User: What surface of the target, a bacterial HicB family protein, does this nanobody cover?

Target: MTNAMNYKGYFARIDFDGRDNIFVGHVLGVDDRISFHGETVTELTDDFHAAVDHYLSDCEQAGRKPQKPRQES

Starting nanobody: EVQLVESGGGLVQAGGSLGLSCSASGLIYGPGLVGWYRQAPGKQREFVARILRSGSTKYADTVKGRFTISRDNAKNTVYLQMNSLKPEDTAVYYCSSLGAYNIKYWGQGTLVTVSS

The predicted pose of the binder on its target:
């Protein structure tokens, strides 16, 4: 069963790393491998937001259009 | 391929300071979670500090108040500022990053020697 987070239209998949006892997230629908992490739900959520914001900022500065998960207008 | 390269190691007198850098290549948006570990001769590797992309930090009790981890996302670089160094801090310091799909990357290490 997959848990999903939503921020600025992006979704994520969450796994747990038992070696380091930390959650590992993956931003969905983007060809680049964008990951985020946290030991608590609050940390994980903050890190997800930071990862998406960093991606969007980098795209803006580079003049690239951000990729989005399938969207219907 | 992801590569982590530590730099900044060297010989320093007790009470001195030294700054380590961990530069990541092969990651388009830089490293996510980055940690520092150290291994002294004859001892097991131990956790020193780690920083999340969001800036959240965690330190081992043995280094709190003396070491500061920080990151510069524009340079894809993580720093470990080590102050008030003690001979017990002598070790090979390793940078590590936890990436997507729970893949963990390690640098080759940089030696820090603290003389009395």
């Amino acid at each position: 069963m997959t848990n999903a987070m939503n921020y600025k239209g992006y979704f994520a998949r969450i796994d747990f790393d038992g070696r380091d006892n930390i959650f590992v997230g993956h931003v969905l629908g983007v060809d680049d491998r964008i990951s985020f992490h946290g030991e608590t739900v609050t940390e994980l959520t903050d890190d997800f937001h930071a990862a998406v914001d960093h991606y969007l900022s980098d795209c803006e500065q580079a003049g690239r259009k951000p990729q989005k998960p399938r969207q219907e207008s | 391929e992801v590569q982590l390269v530590e730099s900044g190691g060297g010989l320093v007198q007790a009470g001195g300071s030294l700054g380590l850098s961990c530069s990541a290549s092969g990651l388009i948006y830089g490293p996510g979670l980055v940690g520092w570990y150290r291994q002294a001769p004859g001892k097991q590797r131990e956790f020193v500090a780690r920083i999340l992309r969001s800036g959240s930090t965690k330190y081992a009790d043995t280094v709190k108040g003396r070491f500061t981890i920080s990151r510069d996302n524009a340079k894809n670089t993580v720093y470990l500022q080590m102050n008030s160094l003690k001979p017990e801090d002598t070790a090979v310091y390793y940078c590590s990053s936890l990436g997507a799909y729970n893949i963990k990357y390690w640098g080759q290490g940089t030696l820090v020697t603290v003389s009395s």

Expert: It covers several strands, nearby loops and a helix, a surface mixing acidic and hydrophobic side chains. All structures and binding effects here are predicted from modelled interfaces, not measured. Numbering runs sequentially along each chain.

User: Does Tyr29Phe+Arg53Ile compromise recognition of the target?

Expert: No, predicted recognition improves, and this variant becomes the parent sequence. In CDR1, Phe29 loses tyrosine's hydrogen bond to target Asp32 but stays against Ile34 and Tyr55 and adds His54. In CDR2, Ile53 gives up a bond to target Ser35 while still covering Ala50 and Ala51. Both patches plausibly suit nonpolar side chains.

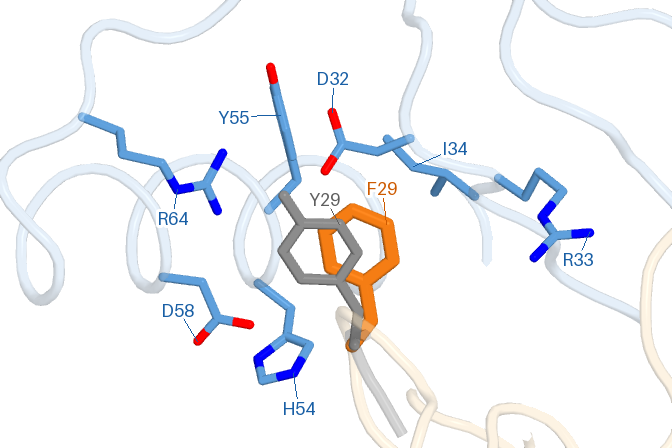
Tyr29Phe near target Ile34, His54 and Tyr55, with the old side chain gray, the new orange and target residues blue. Dashes in these pictures mark polar contacts in a single prediction; the text counts only contacts that most of the models share.

User: So if I introduce Ala100Leu+Lys104Arg in CDR3, does binding go down?

Expert: No, predicted binding holds steady. Leu100 rests on target His26, Arg33 and Ser35, where alanine made little contact. Arg104 keeps the salt bridge to target Asp20 but approaches positive Arg19, possibly offsetting any gain.

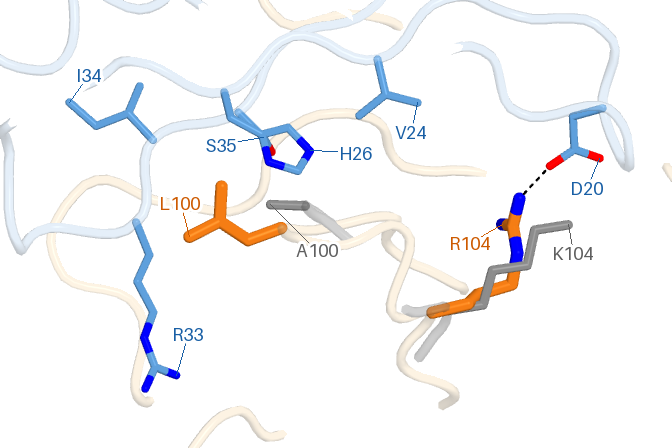
Ala100Leu+Lys104Arg with target Asp20, His26, Arg33 and Ser35.

User: Does binding get worse or better with Phe29Tyr+Lys104Arg?

Expert: Neither, by prediction. Tyr29 trades target Asp32 and His54 for Asp58, while Arg104 only grazes Asp20. Either ring reaches target Ile34 and Tyr55, which may matter more than the hydroxyl.

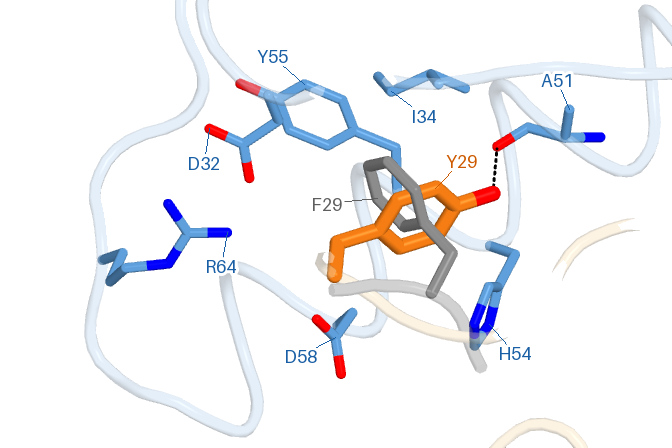
Phe29Tyr beside target Ile34, Tyr55 and Asp58.

User: Would Arg50Ile+Ser54Tyr in CDR2 be worth keeping?

Expert: No, predicted binding declines sharply. The model cannot place this variant reliably, so explanations are tentative. Isoleucine cannot reproduce Arg50's salt bridges to target Glu39 and Glu43, and tyrosine may crowd Ser54's spot beside target Asp46 and Asp47.

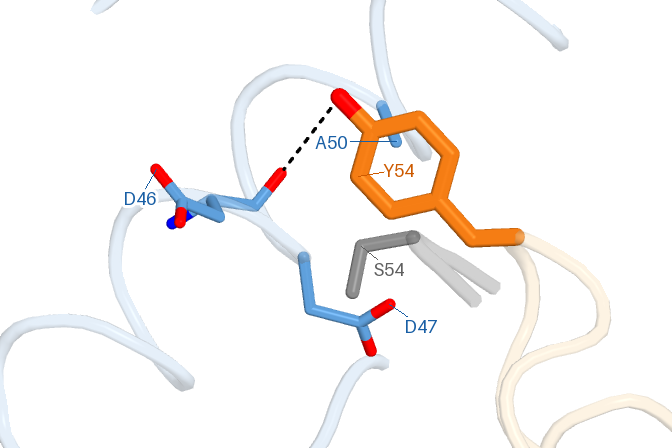
Ser54Tyr with target Asp46, Asp47 and Ala50.

User: Does Phe29Ile+Gly30Glu+Ser56Asp hurt binding?

Expert: Yes, it is predicted to. Ile29 retains only target Asp32, while Glu30 takes over Ile34 and Tyr55. In CDR2, Asp56 replaces serine's hydrogen bond to target Glu43 with a probably repulsive pairing of negative charges.

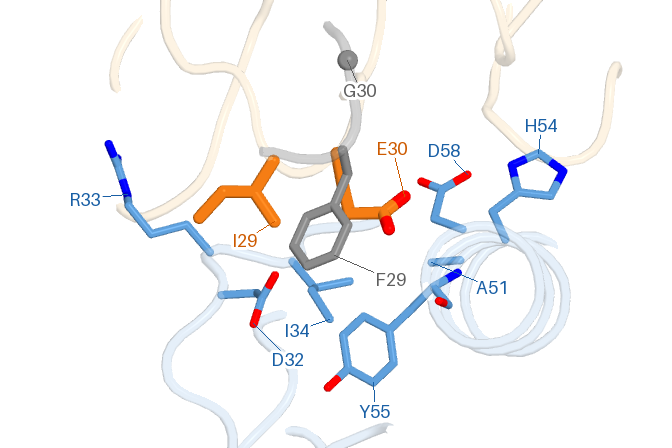
Phe29Ile+Gly30Glu near target Asp32, Ile34 and Tyr55, with the old binder overlaid on the new pose.

User: Is recognition compromised by Leu52Tyr+Asn102His?

Expert: Yes, predicted recognition suffers. In CDR3, His102 adds target Asp17 and Val24. In CDR2, Tyr52 reaches target Ile22 and Glu39, but binder positions 50, 52 and 56 all lose target Glu43, perhaps because the ring is too bulky.

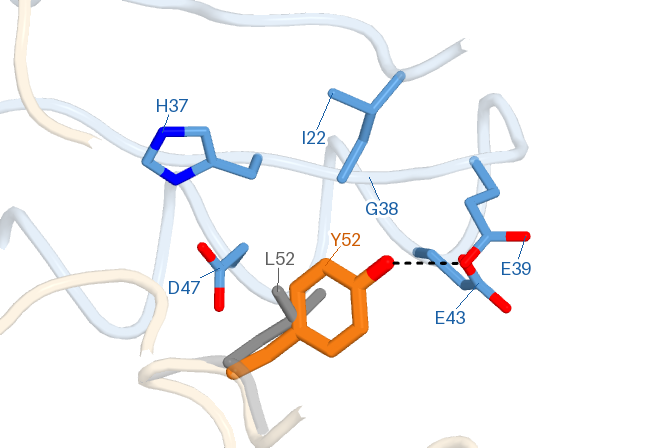
Leu52Tyr among target Ile22, His37, Glu39 and Glu43.

User: If I introduce Ile28Leu+Lys104Arg, does binding drop?

Expert: No, it is expected to stay level. Both replacements conserve their chemistry: CDR1's Leu28 still lies against target Asp32, and Arg104 still pairs with target Asp20.

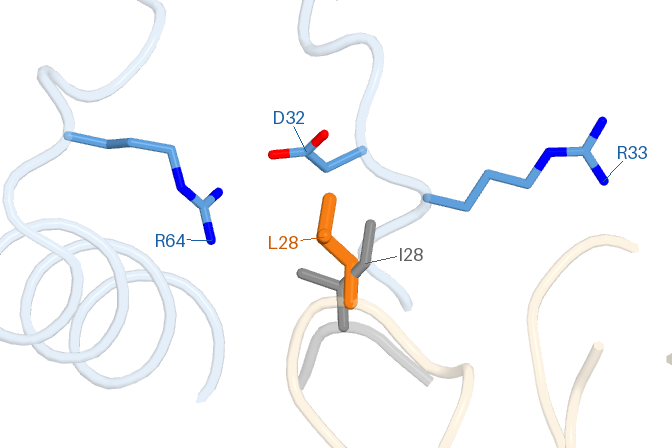
Ile28Leu beside target Asp32.

User: Is binding worse or better with Gly30His+Leu98Arg?

Expert: Most likely neither, the predictions say. His30 gains target His54, Tyr55 and Asp58, but binder Phe29 loses Ile34 and Tyr55. In CDR3, Arg98 gains salt bridges to target Asp17 and Asp20, yet nears Arg19 and loses a backbone bond to His37. These exchanges may cancel.

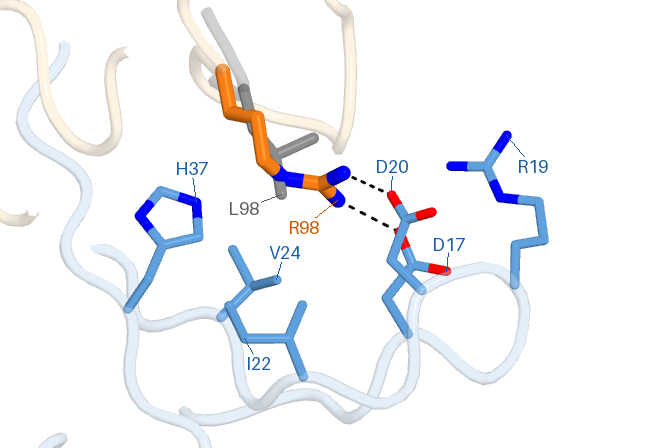
Leu98Arg near target Asp17, Arg19, Asp20 and His37.

User: If Leu52Phe+Ser56Gly+Ala100Leu were adopted, would it be worth keeping?

Expert: No, computed binding falls steeply. Phe52 moves from target Glu43 and Asp47 toward Ile22, Gly56 has no hydroxyl for Glu43, and binder Arg50 loses that glutamate too. Leu100 only brushes the target. Again, a ring at 52 accompanies disruption around Glu43.

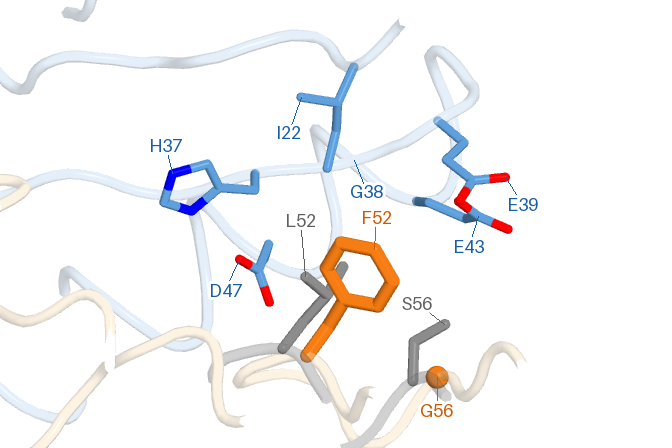
Leu52Phe+Ser56Gly near target Ile22, His37 and Glu43.

User: Does Asn102His+Lys104Arg hurt binding?

Expert: No, it is predicted to help, and this becomes the parent sequence. His102 keeps its backbone bond to target Arg19, adds a hydrogen bond to Asp17 and leans on Val24. Arg104 still pairs with target Asp20. The new contacts suggest histidine contributes, though neither replacement is tested alone.

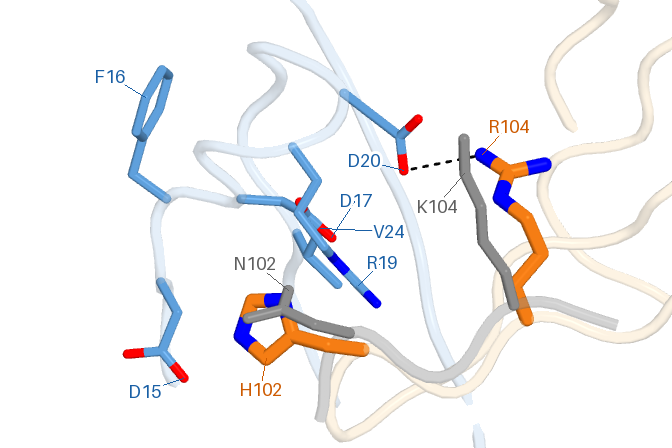
Asn102His+Lys104Arg with target Asp17, Arg19, Asp20 and Val24.

User: Does Leu33Phe+Ser56Thr compromise recognition?

Expert: Yes, in the model it does. CDR1's Phe33 keeps target His37 and adds Ile22, but Thr56 touches target Glu43 without serine's hydrogen bond, and binder Leu52 loses Glu43. Threonine's extra methyl may misalign its hydroxyl.

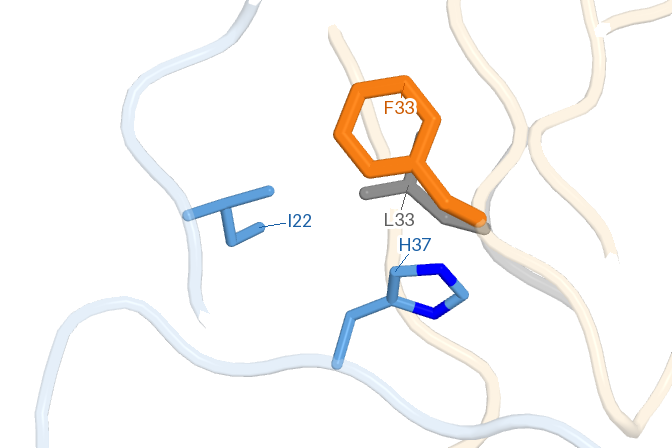
Leu33Phe beside target Ile22 and His37.

User: So with Leu33Ser+His102Lys, does binding go down?

Expert: Yes, predicted binding drops. Ser33 still meets target His37, with less nonpolar surface to offer. Lys102 lies along target Asp15, Asp17 and Val24 but forms neither histidine's hydrogen bond to Asp17 nor a salt bridge, so positive charge alone seems insufficient.

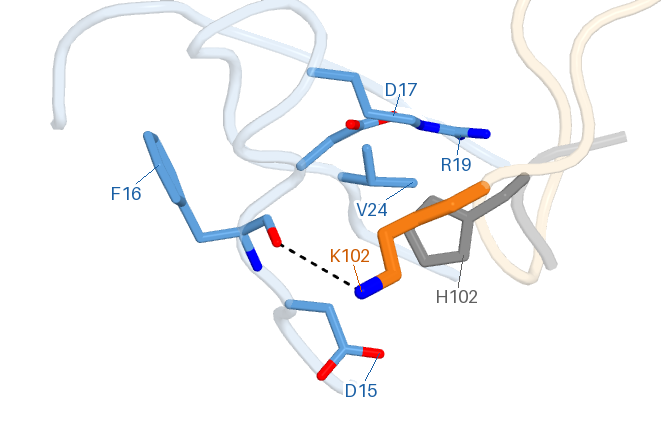
His102Lys near target Asp15, Asp17 and Val24.

User: Can you tell me whether Phe29Val+Ser54Asn+Tyr101Arg binds worse or better?

Expert: Worse, according to the prediction. Val29 keeps target Ile34 and trades Asp32 for His54 and Tyr55, while Asn54 preserves the backbone bond to target Asp47. In CDR3, Arg101 loses tyrosine's contact with target His26. Removing aromatic surface may be the cost.

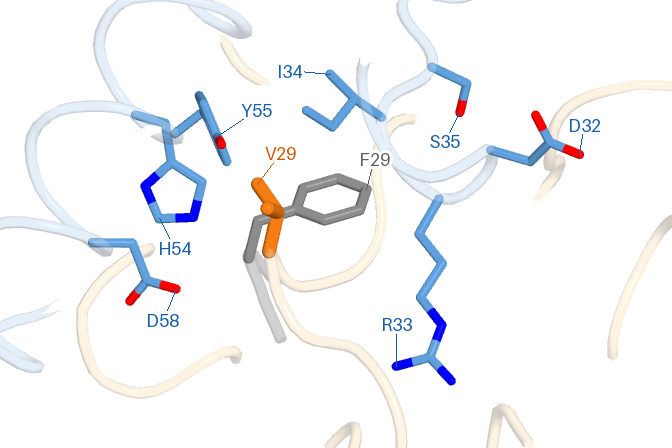
Phe29Val near target Ile34, His54 and Tyr55.

User: Would Ile53Tyr+Lys58Arg+Tyr101Phe be worth adopting?

Expert: No, modelled binding declines greatly. Tyr53 shifts from target Ala50 toward His54, perhaps fitting the alanine patch poorly. CDR2's Arg58 keeps the salt bridge to target Glu39, and Phe101 stays on His26. These modest changes don't explain so large a loss.

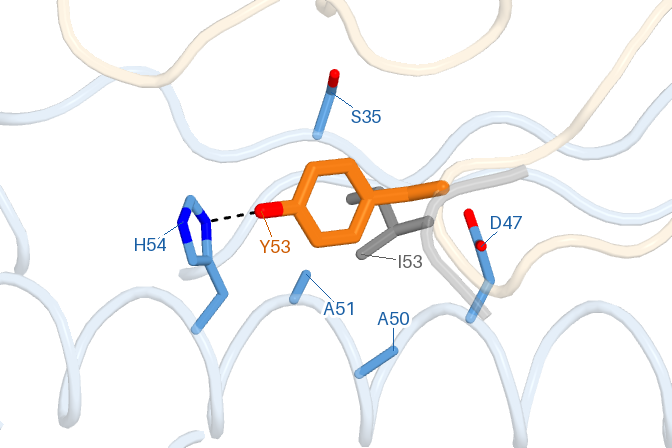
Ile53Tyr beside target Ala50, Ala51 and His54.

User: Does Leu52Ala+Ile53Val hurt?

Expert: Yes, predicted binding is much weaker. Ala52 loses target His37 and Glu43 and scarcely reaches Asp47, while Val53 loses Ala51. Binder Arg50 and Ser56 also release Glu43. Shorter side chains probably leave this area underfilled.

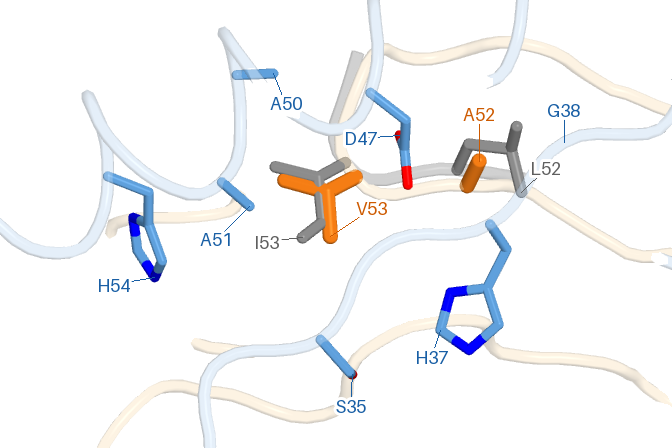
Leu52Ala+Ile53Val near target His37, Asp47, Ala50 and Ala51.

User: Does Lys58Gln+His102Phe compromise recognition?

Expert: Yes, computed recognition weakens. Neutral Gln58 forfeits the salt bridge to target Glu39. Phe102 spreads over target Asp15 through Asp17 and Val24, but its ring cannot hydrogen-bond to Asp17, and the backbone bond to Arg19 disappears.

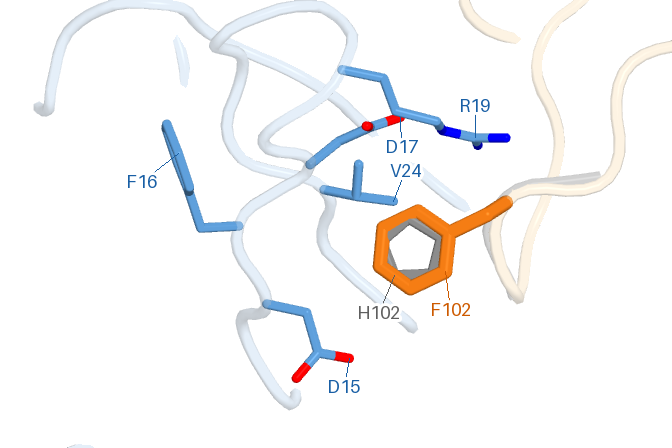
His102Phe with target Asp15, Phe16, Asp17 and Val24.

User: If I introduce Lys58His+Arg104His+Tyr105Ser, does binding fall?

Expert: Yes, it is expected to. The histidines replace salt bridges to target Glu39 and Asp20 with hydrogen bonds, and being mostly neutral, probably attract these acids less. His58 also bonds to target Glu43, which binder Arg50 loses. CDR3 position 105 makes no lasting contact either way.

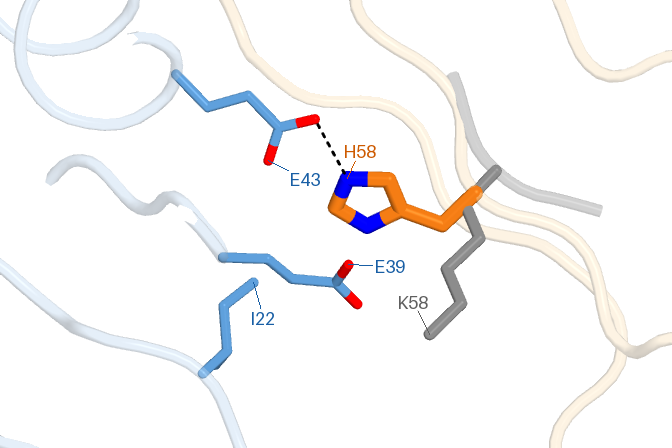
Lys58His beside target Glu39 and Glu43.

User: Does binding get worse or better with Gly30Asp+Pro31Ile+Gly32Ser in CDR1?

Expert: Better, the model predicts, and all three are kept. The glycines hardly touched the target. Now Asp30 forms a salt bridge with target Arg33 and bonds to Ser35, while Ser32 hydrogen-bonds to target Ser35 and His37. Binder Phe29 and Asp30 also pair with the target's backbone. Ile31 makes no stable contact, though removing proline may let the loop reshape.

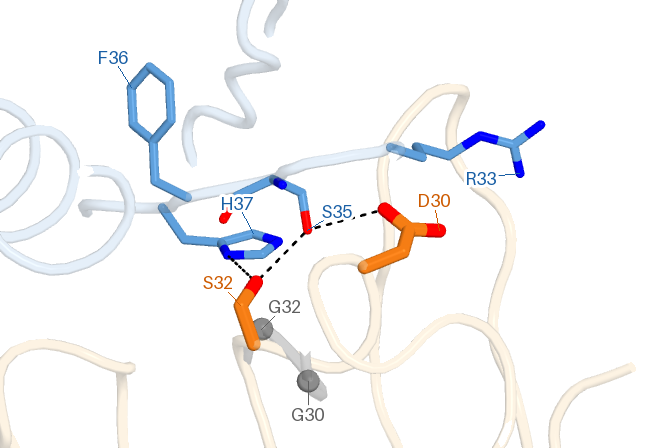
Gly30Asp+Gly32Ser near target Arg33, Ser35 and His37, with the old binder overlaid on the new pose.

User: Which design is best overall?

Expert: That last variant, carrying Tyr29Phe+Gly30Asp+Pro31Ile+Gly32Ser+Arg53Ile+Asn102His+Lys104Arg. It is predicted to bind far better than the starting nanobody, with a confidently modelled interface.

Final nanobody: EVQLVESGGGLVQAGGSLGLSCSASGLIFDISLVGWYRQAPGKQREFVARILISGSTKYADTVKGRFTISRDNAKNTVYLQMNSLKPEDTAVYYCSSLGAYHIRYWGQGTLVTVSS

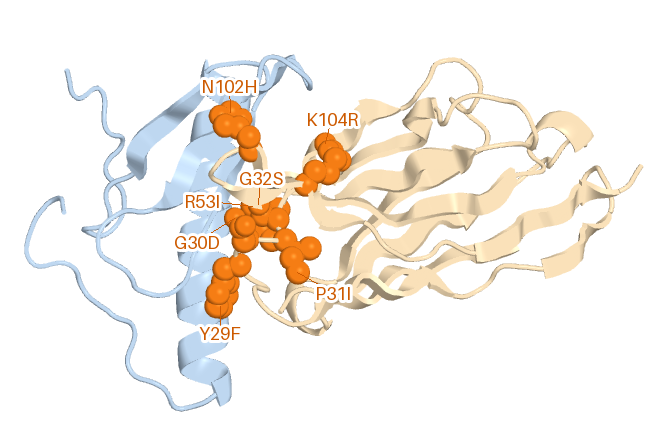
The final complex, with the target pale blue, the binder pale orange and side chains that differ from the start as orange spheres.

User: What does this target want from a binder?

Expert: Replacements came in groups, so individual roles are inferred. In CDR1, the predictions favor an aromatic ring at 29 against target Ile34 and Tyr55, with Asp30 and Ser32 bonding along target Arg33 to His37.

In CDR2, they favor positive Arg50 and Lys58 facing target Glu39 and Glu43, small polar Ser54 and Ser56 beside Asp47 and Glu43, and medium-sized aliphatic Leu52 and Ile53 over His37 and the helix's alanines. In CDR3, they favor Tyr101 on target His26, His102 bonding to Asp17, and a positive side chain at 104 for Asp20.

They argue against rings or shorter side chains at binder positions 52 and 53, negative charge at 56, and removing the positive charges that meet the target's acids. Extra contacts elsewhere do not appear to compensate for loosening the hold on target Glu43.